How a nanobody's side chains suit one face of a PepSY domain

The nanobody covers a mostly greasy strip of its target, a PepSY domain-containing protein from Alphaproteobacteria. Strand residues V72, V84 and V86 form much of that strip, with V83 in the adjoining loop and L46 on a nearby helix. Charged residues frame it: K67, K70, K85 and K87 are basic, and D66 is acidic. A binder here needs both greasy contact and well-placed polar groups.

The target sequence is: MKTPLIIATLIATFAPAAAFATDDCPSVPRDQWLSVAAITAKAEKLGYKVRKVEVDDGCLEAYATDKAGKRVEIYFHPGTGNVVKVKADD

The starting nanobody is: QVQLVESGGGLVQAGGSLRLSCAASGITFRLIILAWYRQDPGKQRALVARIELFGSTEYDDSVKGRFTISRDNAKNTVHLQMNSLKPEDTAVYYCNAFLLSNERDYWGQGTQVTVSS

Co-folded model of the target and the binder:
Amino acid sequence: MKTPLIIATLIATFAPAAAFATDDCPSVPRDQWLSVAAITAKAEKLGYKVRKVEVDDGCLEAYATDKAGKRVEIYFHPGTGNVVKVKADD
Amino acid sequence: QVQLVESGGGLVQAGGSLRLSCAASGITFRLIILAWYRQDPGKQRALVARIELFGSTEYDDSVKGRFTISRDNAKNTVHLQMNSLKPEDTAVYYCNAFLLSNERDYWGQGTQVTVSS
């Protein structure tokens, strides 16, 4: 009896379990984070007047106002500097 | 695929009104700053009206008091209500979306507005 073992290797395509959603900030190692100054400059280039930047739940959060003076909170991905969420700061 | 589809342009007599509409698809609507631009032949597009994420607005001085920009986040639409139209308002009007997450501009196809005297 000759039975060649055909091992159907299920190559698990690795979907990392990390939830890298545009709405959330992933766990980015702190040595990869952009500076507060870089985030401030980016927010100001986008037309916002920044009051302060804080770390909030893995994001860089800018407290800012839009051109009309509406207060907003802008959440930046700390590694890329992309905006992931904006909230009204009522 | 991002798409902006404009409608509501046309021919109208001076003093009349038009309402431009723009429907956005394939884009995260809550992260876009929306605007209407106009283009005259041989010129660059010029801002007419802009509306921020939470409803703050900006208008070109020539249209203040006559035009109103609005957004409907539930319908993914932006509108330009154009009242008291003048012949000098004749142009091609473009919907613009600026996506904050990638800092890219997206444009509609343009809609002709023609105001006759």

In the starting model, binder F54 and L53 in CDR2 cover the valine strip, while F98 and L100 in CDR3 rest against target L46. Binder S56 hydrogen-bonds to target D66, and E103 pairs with target K42. Two binder residues sit near like charges: R50 by target K67, and E52 by target D66. None of these structures or effects has been tested at the bench; all are computed predictions.

The first mutant carries F54→V in CDR2, and its modelled interface improves. V54 keeps contact with target V72, V86, K87 and A88, the same four residues F54 touched. A smaller greasy side chain probably suits this shallow strip better than a bulky ring. V54 is carried forward into the best design so far.

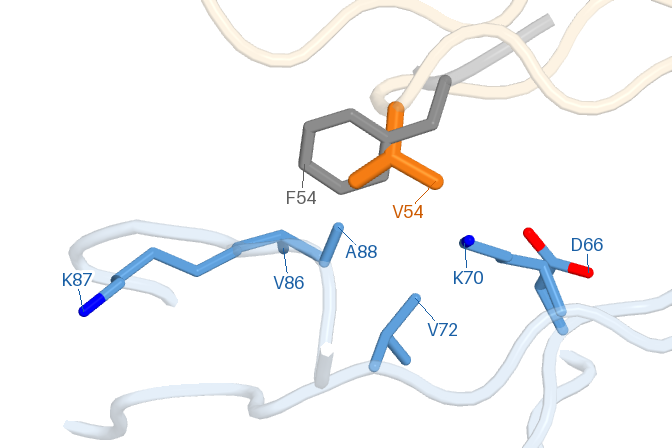
Close-up of F54→V in orange over the old side chain in gray, with target residues D66, K70, V72, V86, K87 and A88 in blue. These views use one predicted model apiece and draw its polar contacts as dashes; only those that persist from model to model count as bonds in the text.

The next mutant tests I32→A in CDR1, and the change is predicted to be neutral. Neither side chain has a steady contact with the target, which probably explains why trimming it matters so little. The best design so far keeps I32.

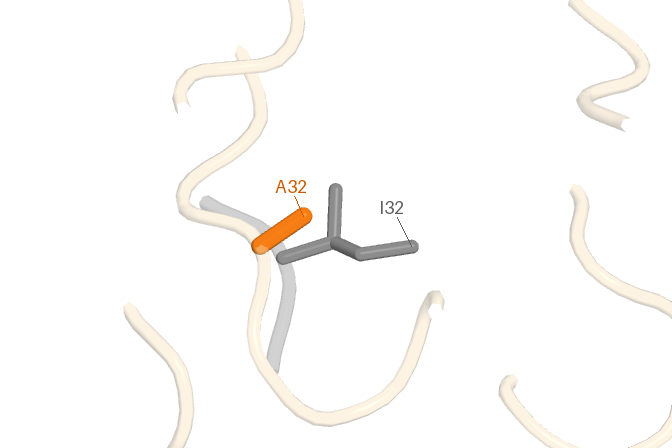
Close-up of I32→A, with no target residue near enough to be drawn.

Four mutations come together in the following mutant: V54→M, S56→R and E58→Q in CDR2, and L100→M in CDR3. The modelled interface deteriorates sharply, and the binder no longer settles into a reliable position. At stake are V54's greasy contacts, the S56 hydrogen bond to target D66, E58's contact with target A68, and L100's hold on target L46 and V83. Which loss matters most cannot be separated, and the best design so far is unchanged.

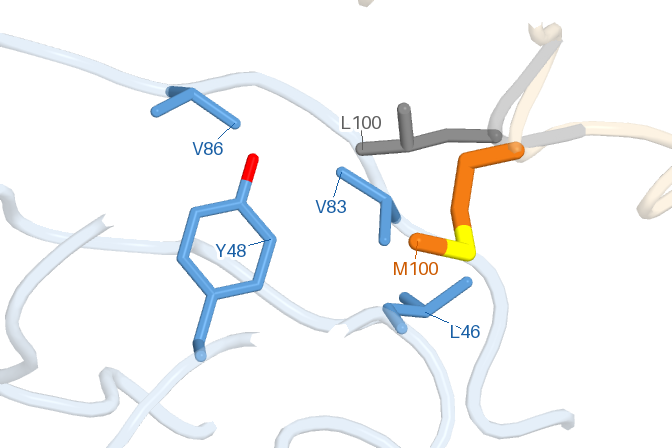
Close-up of L100→M, laid onto the earlier design's pose, with target residues L46, Y48, V83 and V86.

D105→S, late in CDR3, is predicted to be deleterious, though not drastically so. Neither D105 nor S105 has a steady target contact, so the interface offers no explanation. An effect on the loop's own shape is possible but not shown. D105 stays.

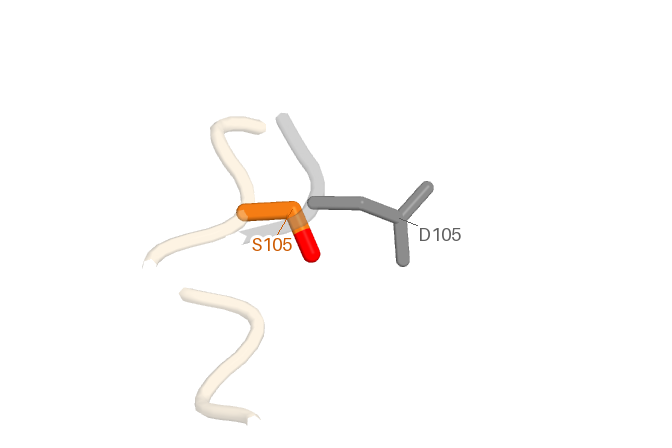
Close-up of D105→S, with no target residue near enough to be drawn.

E103→A, also in CDR3, is predicted to be strongly deleterious when made alone. In the best design so far, E103 touches target L46 and forms a salt bridge with target K45. Alanine cannot replace that charge pairing, a likely part of the loss, and the model gives no dependable placement for the mutant. E103 is retained.

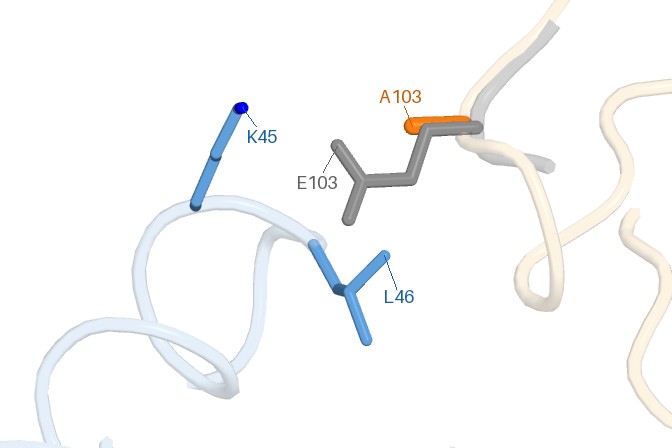
Close-up of E103→A, laid onto the earlier design's pose, with target residues K45 and L46.

Another mutant combines L53→K and E58→K in CDR2 with L100→D and E103→G in CDR3. Its modelled interface deteriorates severely, again without a trustworthy pose. L53 had covered target V86 and L100 had covered target L46 and V83, so charged replacements probably sit poorly on these greasy patches. The mutations were made together, however, and their shares cannot be told apart. None is kept.

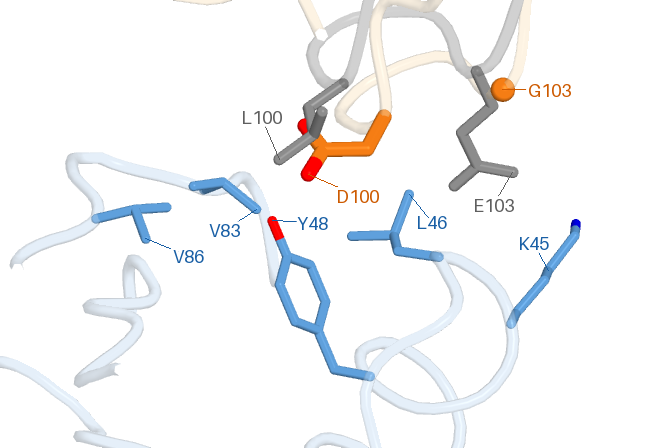
Close-up of E103→G and L100→D, laid onto the earlier design's pose, with target residues K45, L46, Y48, V83 and V86.

The next mutant joins I33→V in CDR1, E52→S and V54→F in CDR2, and L99→D in CDR3. Together they are predicted to be strongly deleterious. F54 regains a broad contact, now including target K70, but S52 only grazes target D66 and E103 lets go of target K45. The contacts are rearranged rather than plainly lost, so they do not account for the size of the drop. The best design so far still carries V54.

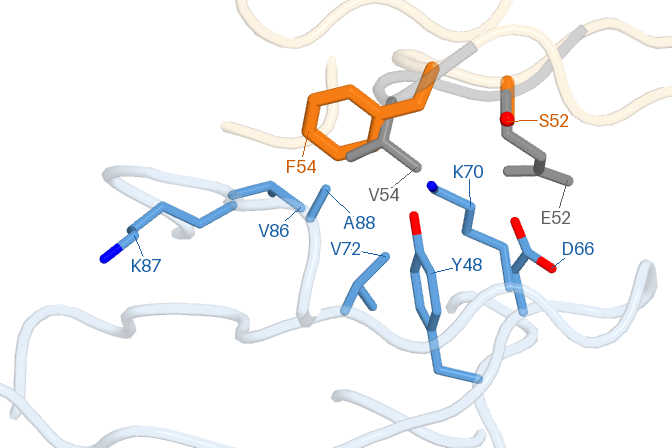
Close-up of V54→F and E52→S, with target residues Y48, D66, K70, V72, V86, K87 and A88.

R104→K in CDR3 is predicted to be neutral. Neither side chain makes a steady contact with the target, and both carry a positive charge, so a small effect is unsurprising. R104 remains for now.

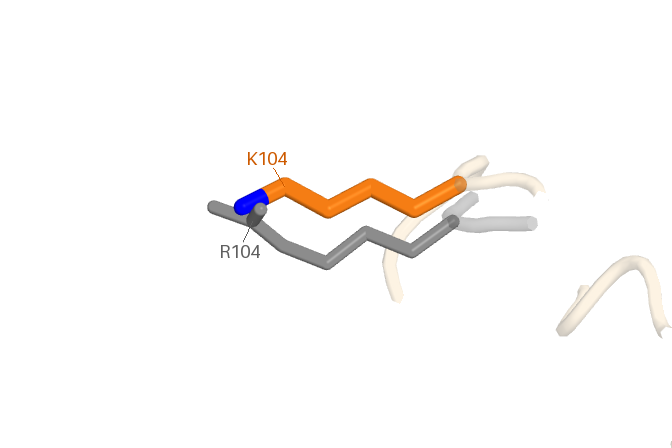
Close-up of R104→K, with no target residue near enough to be drawn.

I32→A, T57→V, E103→A and R104→K are then combined in one mutant, and the modelled interface improves greatly. A32 and K104 still lack steady contacts, V57 only brushes target A68, as T57 did, and A103 gives up the salt bridge to target K45. These contacts do not explain the gain. E103→A was harmful alone, so its effect seems to depend on its partners, and T57→V has not been isolated. All four mutations join V54 in the best design so far.

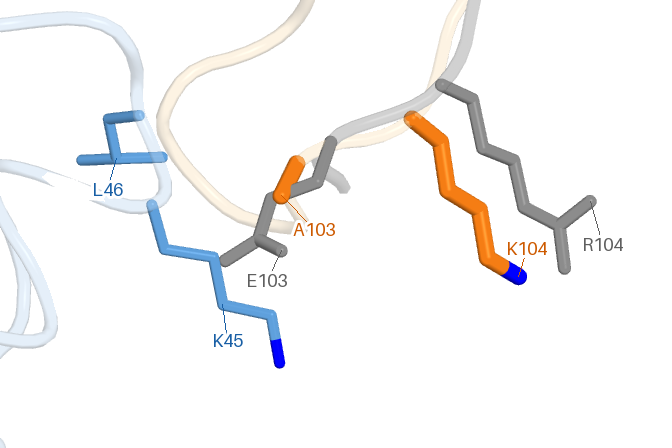
Close-up of E103→A and R104→K, with target residues K45 and L46.

On this new background, one mutant carries R50→P and E58→D in CDR2 with L100→F and S101→L in CDR3. It is predicted to be strongly deleterious, and its placement on the target is unreliable. L100 had been touching target L46, Y48 and V83, and the larger phenylalanine may not fit the same space. Proline at position 50 could equally be to blame. The best design so far stands.

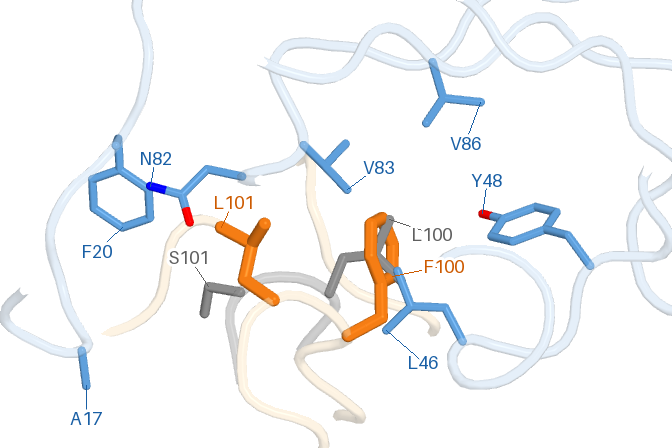
Close-up of L100→F and S101→L, laid onto the earlier design's pose, with target residues A17, F20, L46, Y48, N82, V83 and V86.

L100→V, tested by itself, makes the modelled interface deteriorate markedly. Valine still reaches target L46 and V83 but loses target Y48. The shorter side chain probably fills this greasy spot less completely. L100 is kept.

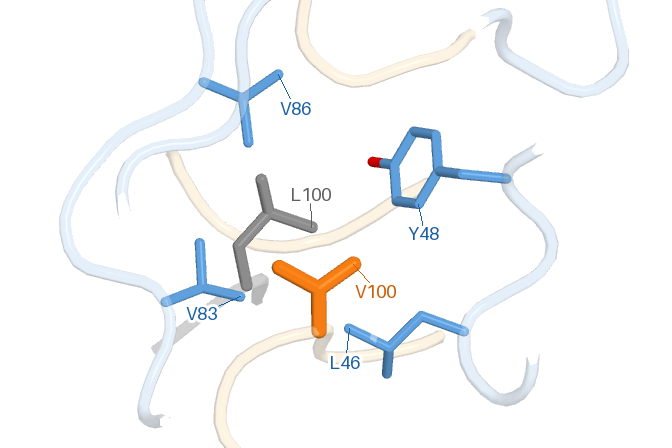
Close-up of L100→V, with target residues L46, Y48, V83 and V86.

R30→K in CDR1 leaves the prediction essentially unchanged. The R30 side chain hydrogen-bonds to the backbone of target V84, whereas K30 has no steady contact. That bond therefore seems to add little in the model. R30 stays in place.

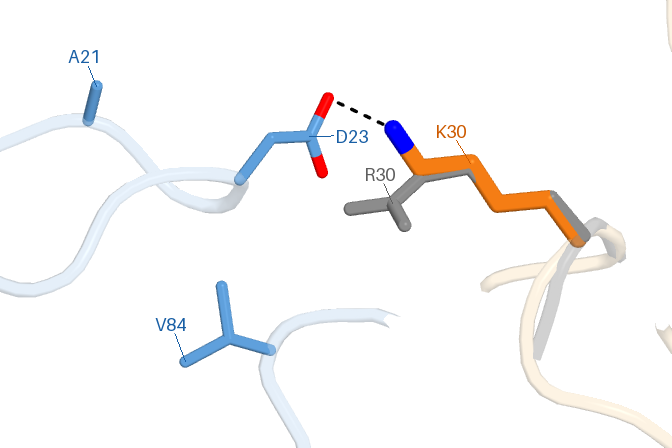
Close-up of R30→K, with target residues A21, D23 and V84.

R50→N in CDR2 is predicted to be strongly deleterious. R50 lies near target K67, a like-charged neighbor, and N50 has no steady target contact. Removing an apparent repulsion might have been expected to help, so the listed contacts leave this result unexplained. R50 is retained.

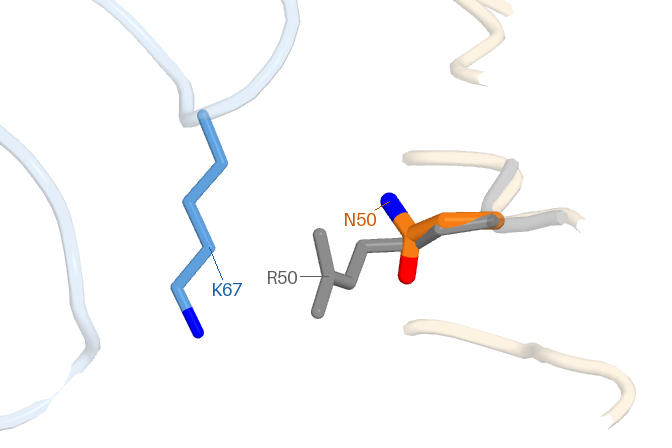
Close-up of R50→N, with target residue K67.

L100→K places a charged side chain in CDR3 where leucine had met target L46, Y48 and V83. The mutation is predicted to be strongly deleterious, with no dependable pose. A positive charge is probably a poor match for this largely greasy contact. L100 remains.

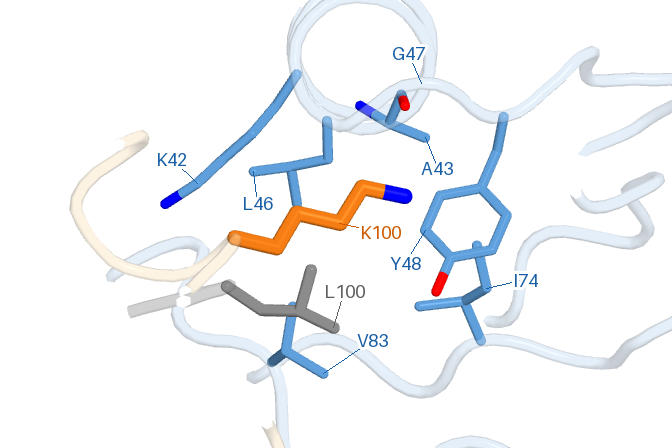
Close-up of L100→K, laid onto the earlier design's pose, with target residues K42, A43, L46, G47, Y48, I74 and V83.

V54→Y in CDR2 also makes the modelled interface deteriorate severely, and the model cannot place the mutant with confidence. V54 had rested on target V72, V86, K87 and A88. Tyrosine is larger and more polar, so it probably fits this strip less well. V54 stays.

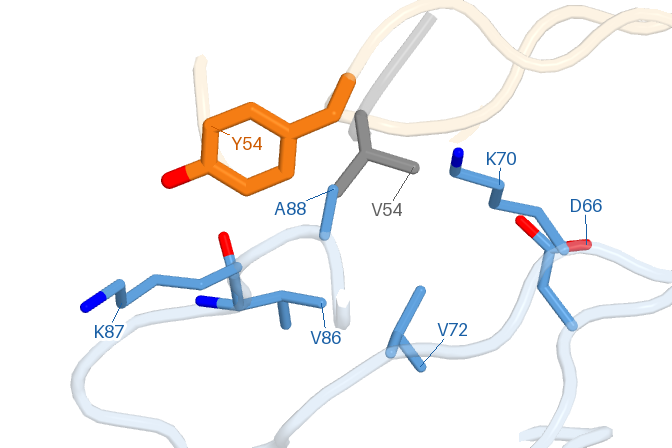
Close-up of V54→Y, laid onto the earlier design's pose, with target residues D66, K70, V72, V86, K87 and A88.

T28→D and R30→P in CDR1, E58→P in CDR2 and L100→I in CDR3 form the next combination. It is predicted to be strongly deleterious, without a convincing pose. Isoleucine is as greasy as leucine but differently branched, which may matter at position 100. Two new prolines could also disturb their loops, so no single mutation can be held responsible. None is carried forward.

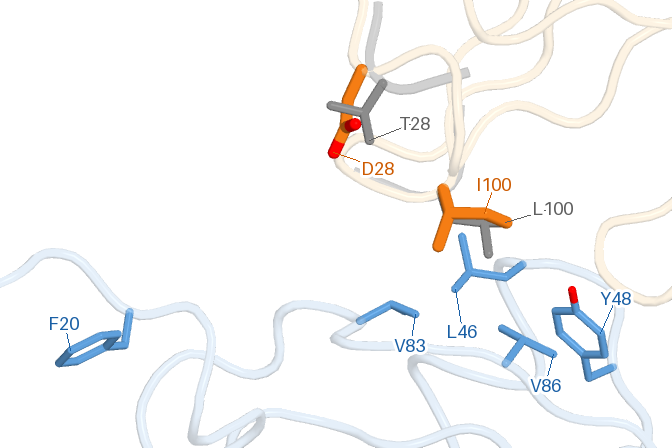
Close-up of L100→I and T28→D, with target residues F20, L46, Y48, V83 and V86.

A further mutant brings together L31→M and I33→M in CDR1 with R50→Y and V54→W in CDR2. Its modelled interface deteriorates greatly as the binder shifts to a different pose. M33 now meets target K42 and L46, Y50 meets target L46, and W54 leaves the valine strip for target T80. The larger side chains may favor this other arrangement, but their separate effects are unknown. The best design so far is unaltered.

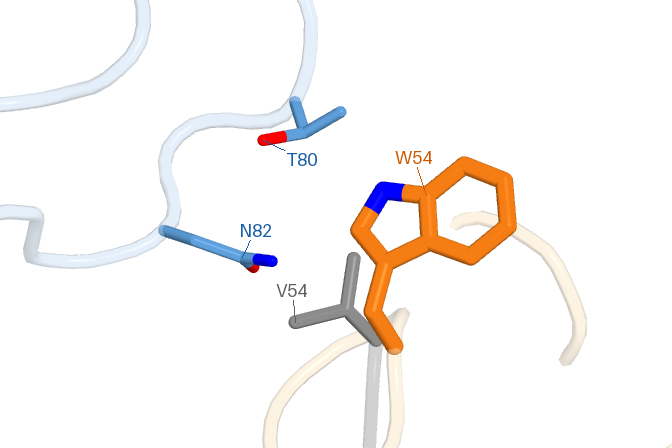
Close-up of V54→W, with the old binder laid onto the new pose and target residues T80 and N82.

R50→W in CDR2 is predicted to be strongly deleterious and yields no reliable pose. A bulky aromatic ring replaces the charged side chain near target K67. As with asparagine, the contacts seen for R50 do not reveal why arginine is preferred. R50 is kept.

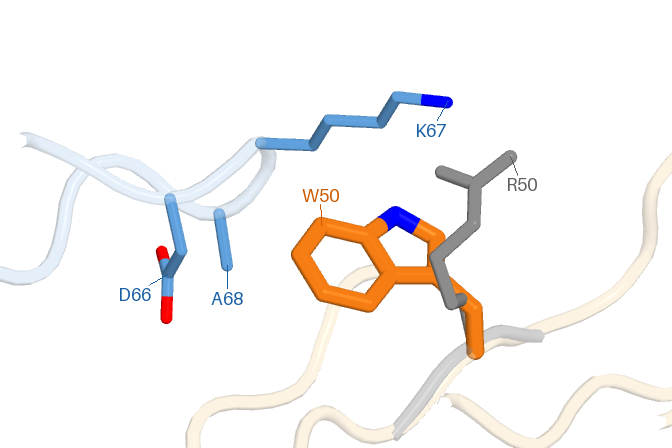
Close-up of R50→W, laid onto the earlier design's pose, with target residues D66, K67 and A68.

The overall best is therefore the nanobody carrying I32→A, F54→V, T57→V, E103→A and R104→K, predicted to be far better than the start: QVQLVESGGGLVQAGGSLRLSCAASGITFRLAILAWYRQDPGKQRALVARIELVGSVEYDDSVKGRFTISRDNAKNTVHLQMNSLKPEDTAVYYCNAFLLSNAKDYWGQGTQVTVSS

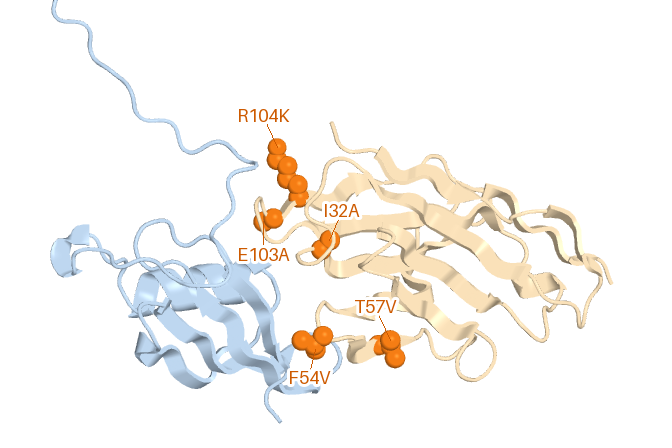
The whole final complex, with the target in pale blue, the binder in pale orange and the side chains that differ from the start as orange spheres.

The predictions favor a binder that lays compact, greasy side chains on this target. At position 54, valine suits the strip around target V72 and V86; phenylalanine and tyrosine each did worse in direct comparison, while methionine and tryptophan failed only in combinations. At position 100, leucine is the one to keep against target L46, Y48 and V83. Valine and lysine failed there alone, and methionine, aspartate, phenylalanine and isoleucine failed in company. L53 and F98 complete the greasy contact, though F98 was never varied and L53 only within a group.

Among polar positions, R50 is worth keeping, although its contacts do not say why, and S56 offers a hydrogen bond to target D66. Position 30 tolerates lysine, and D105 is better left alone. Position 103 calls for caution: losing glutamate hurt by itself, yet alanine belongs to the best combination. What to avoid is bulk at position 54, charge at position 100, and the assumption that a mutation judged alone will behave the same way among others.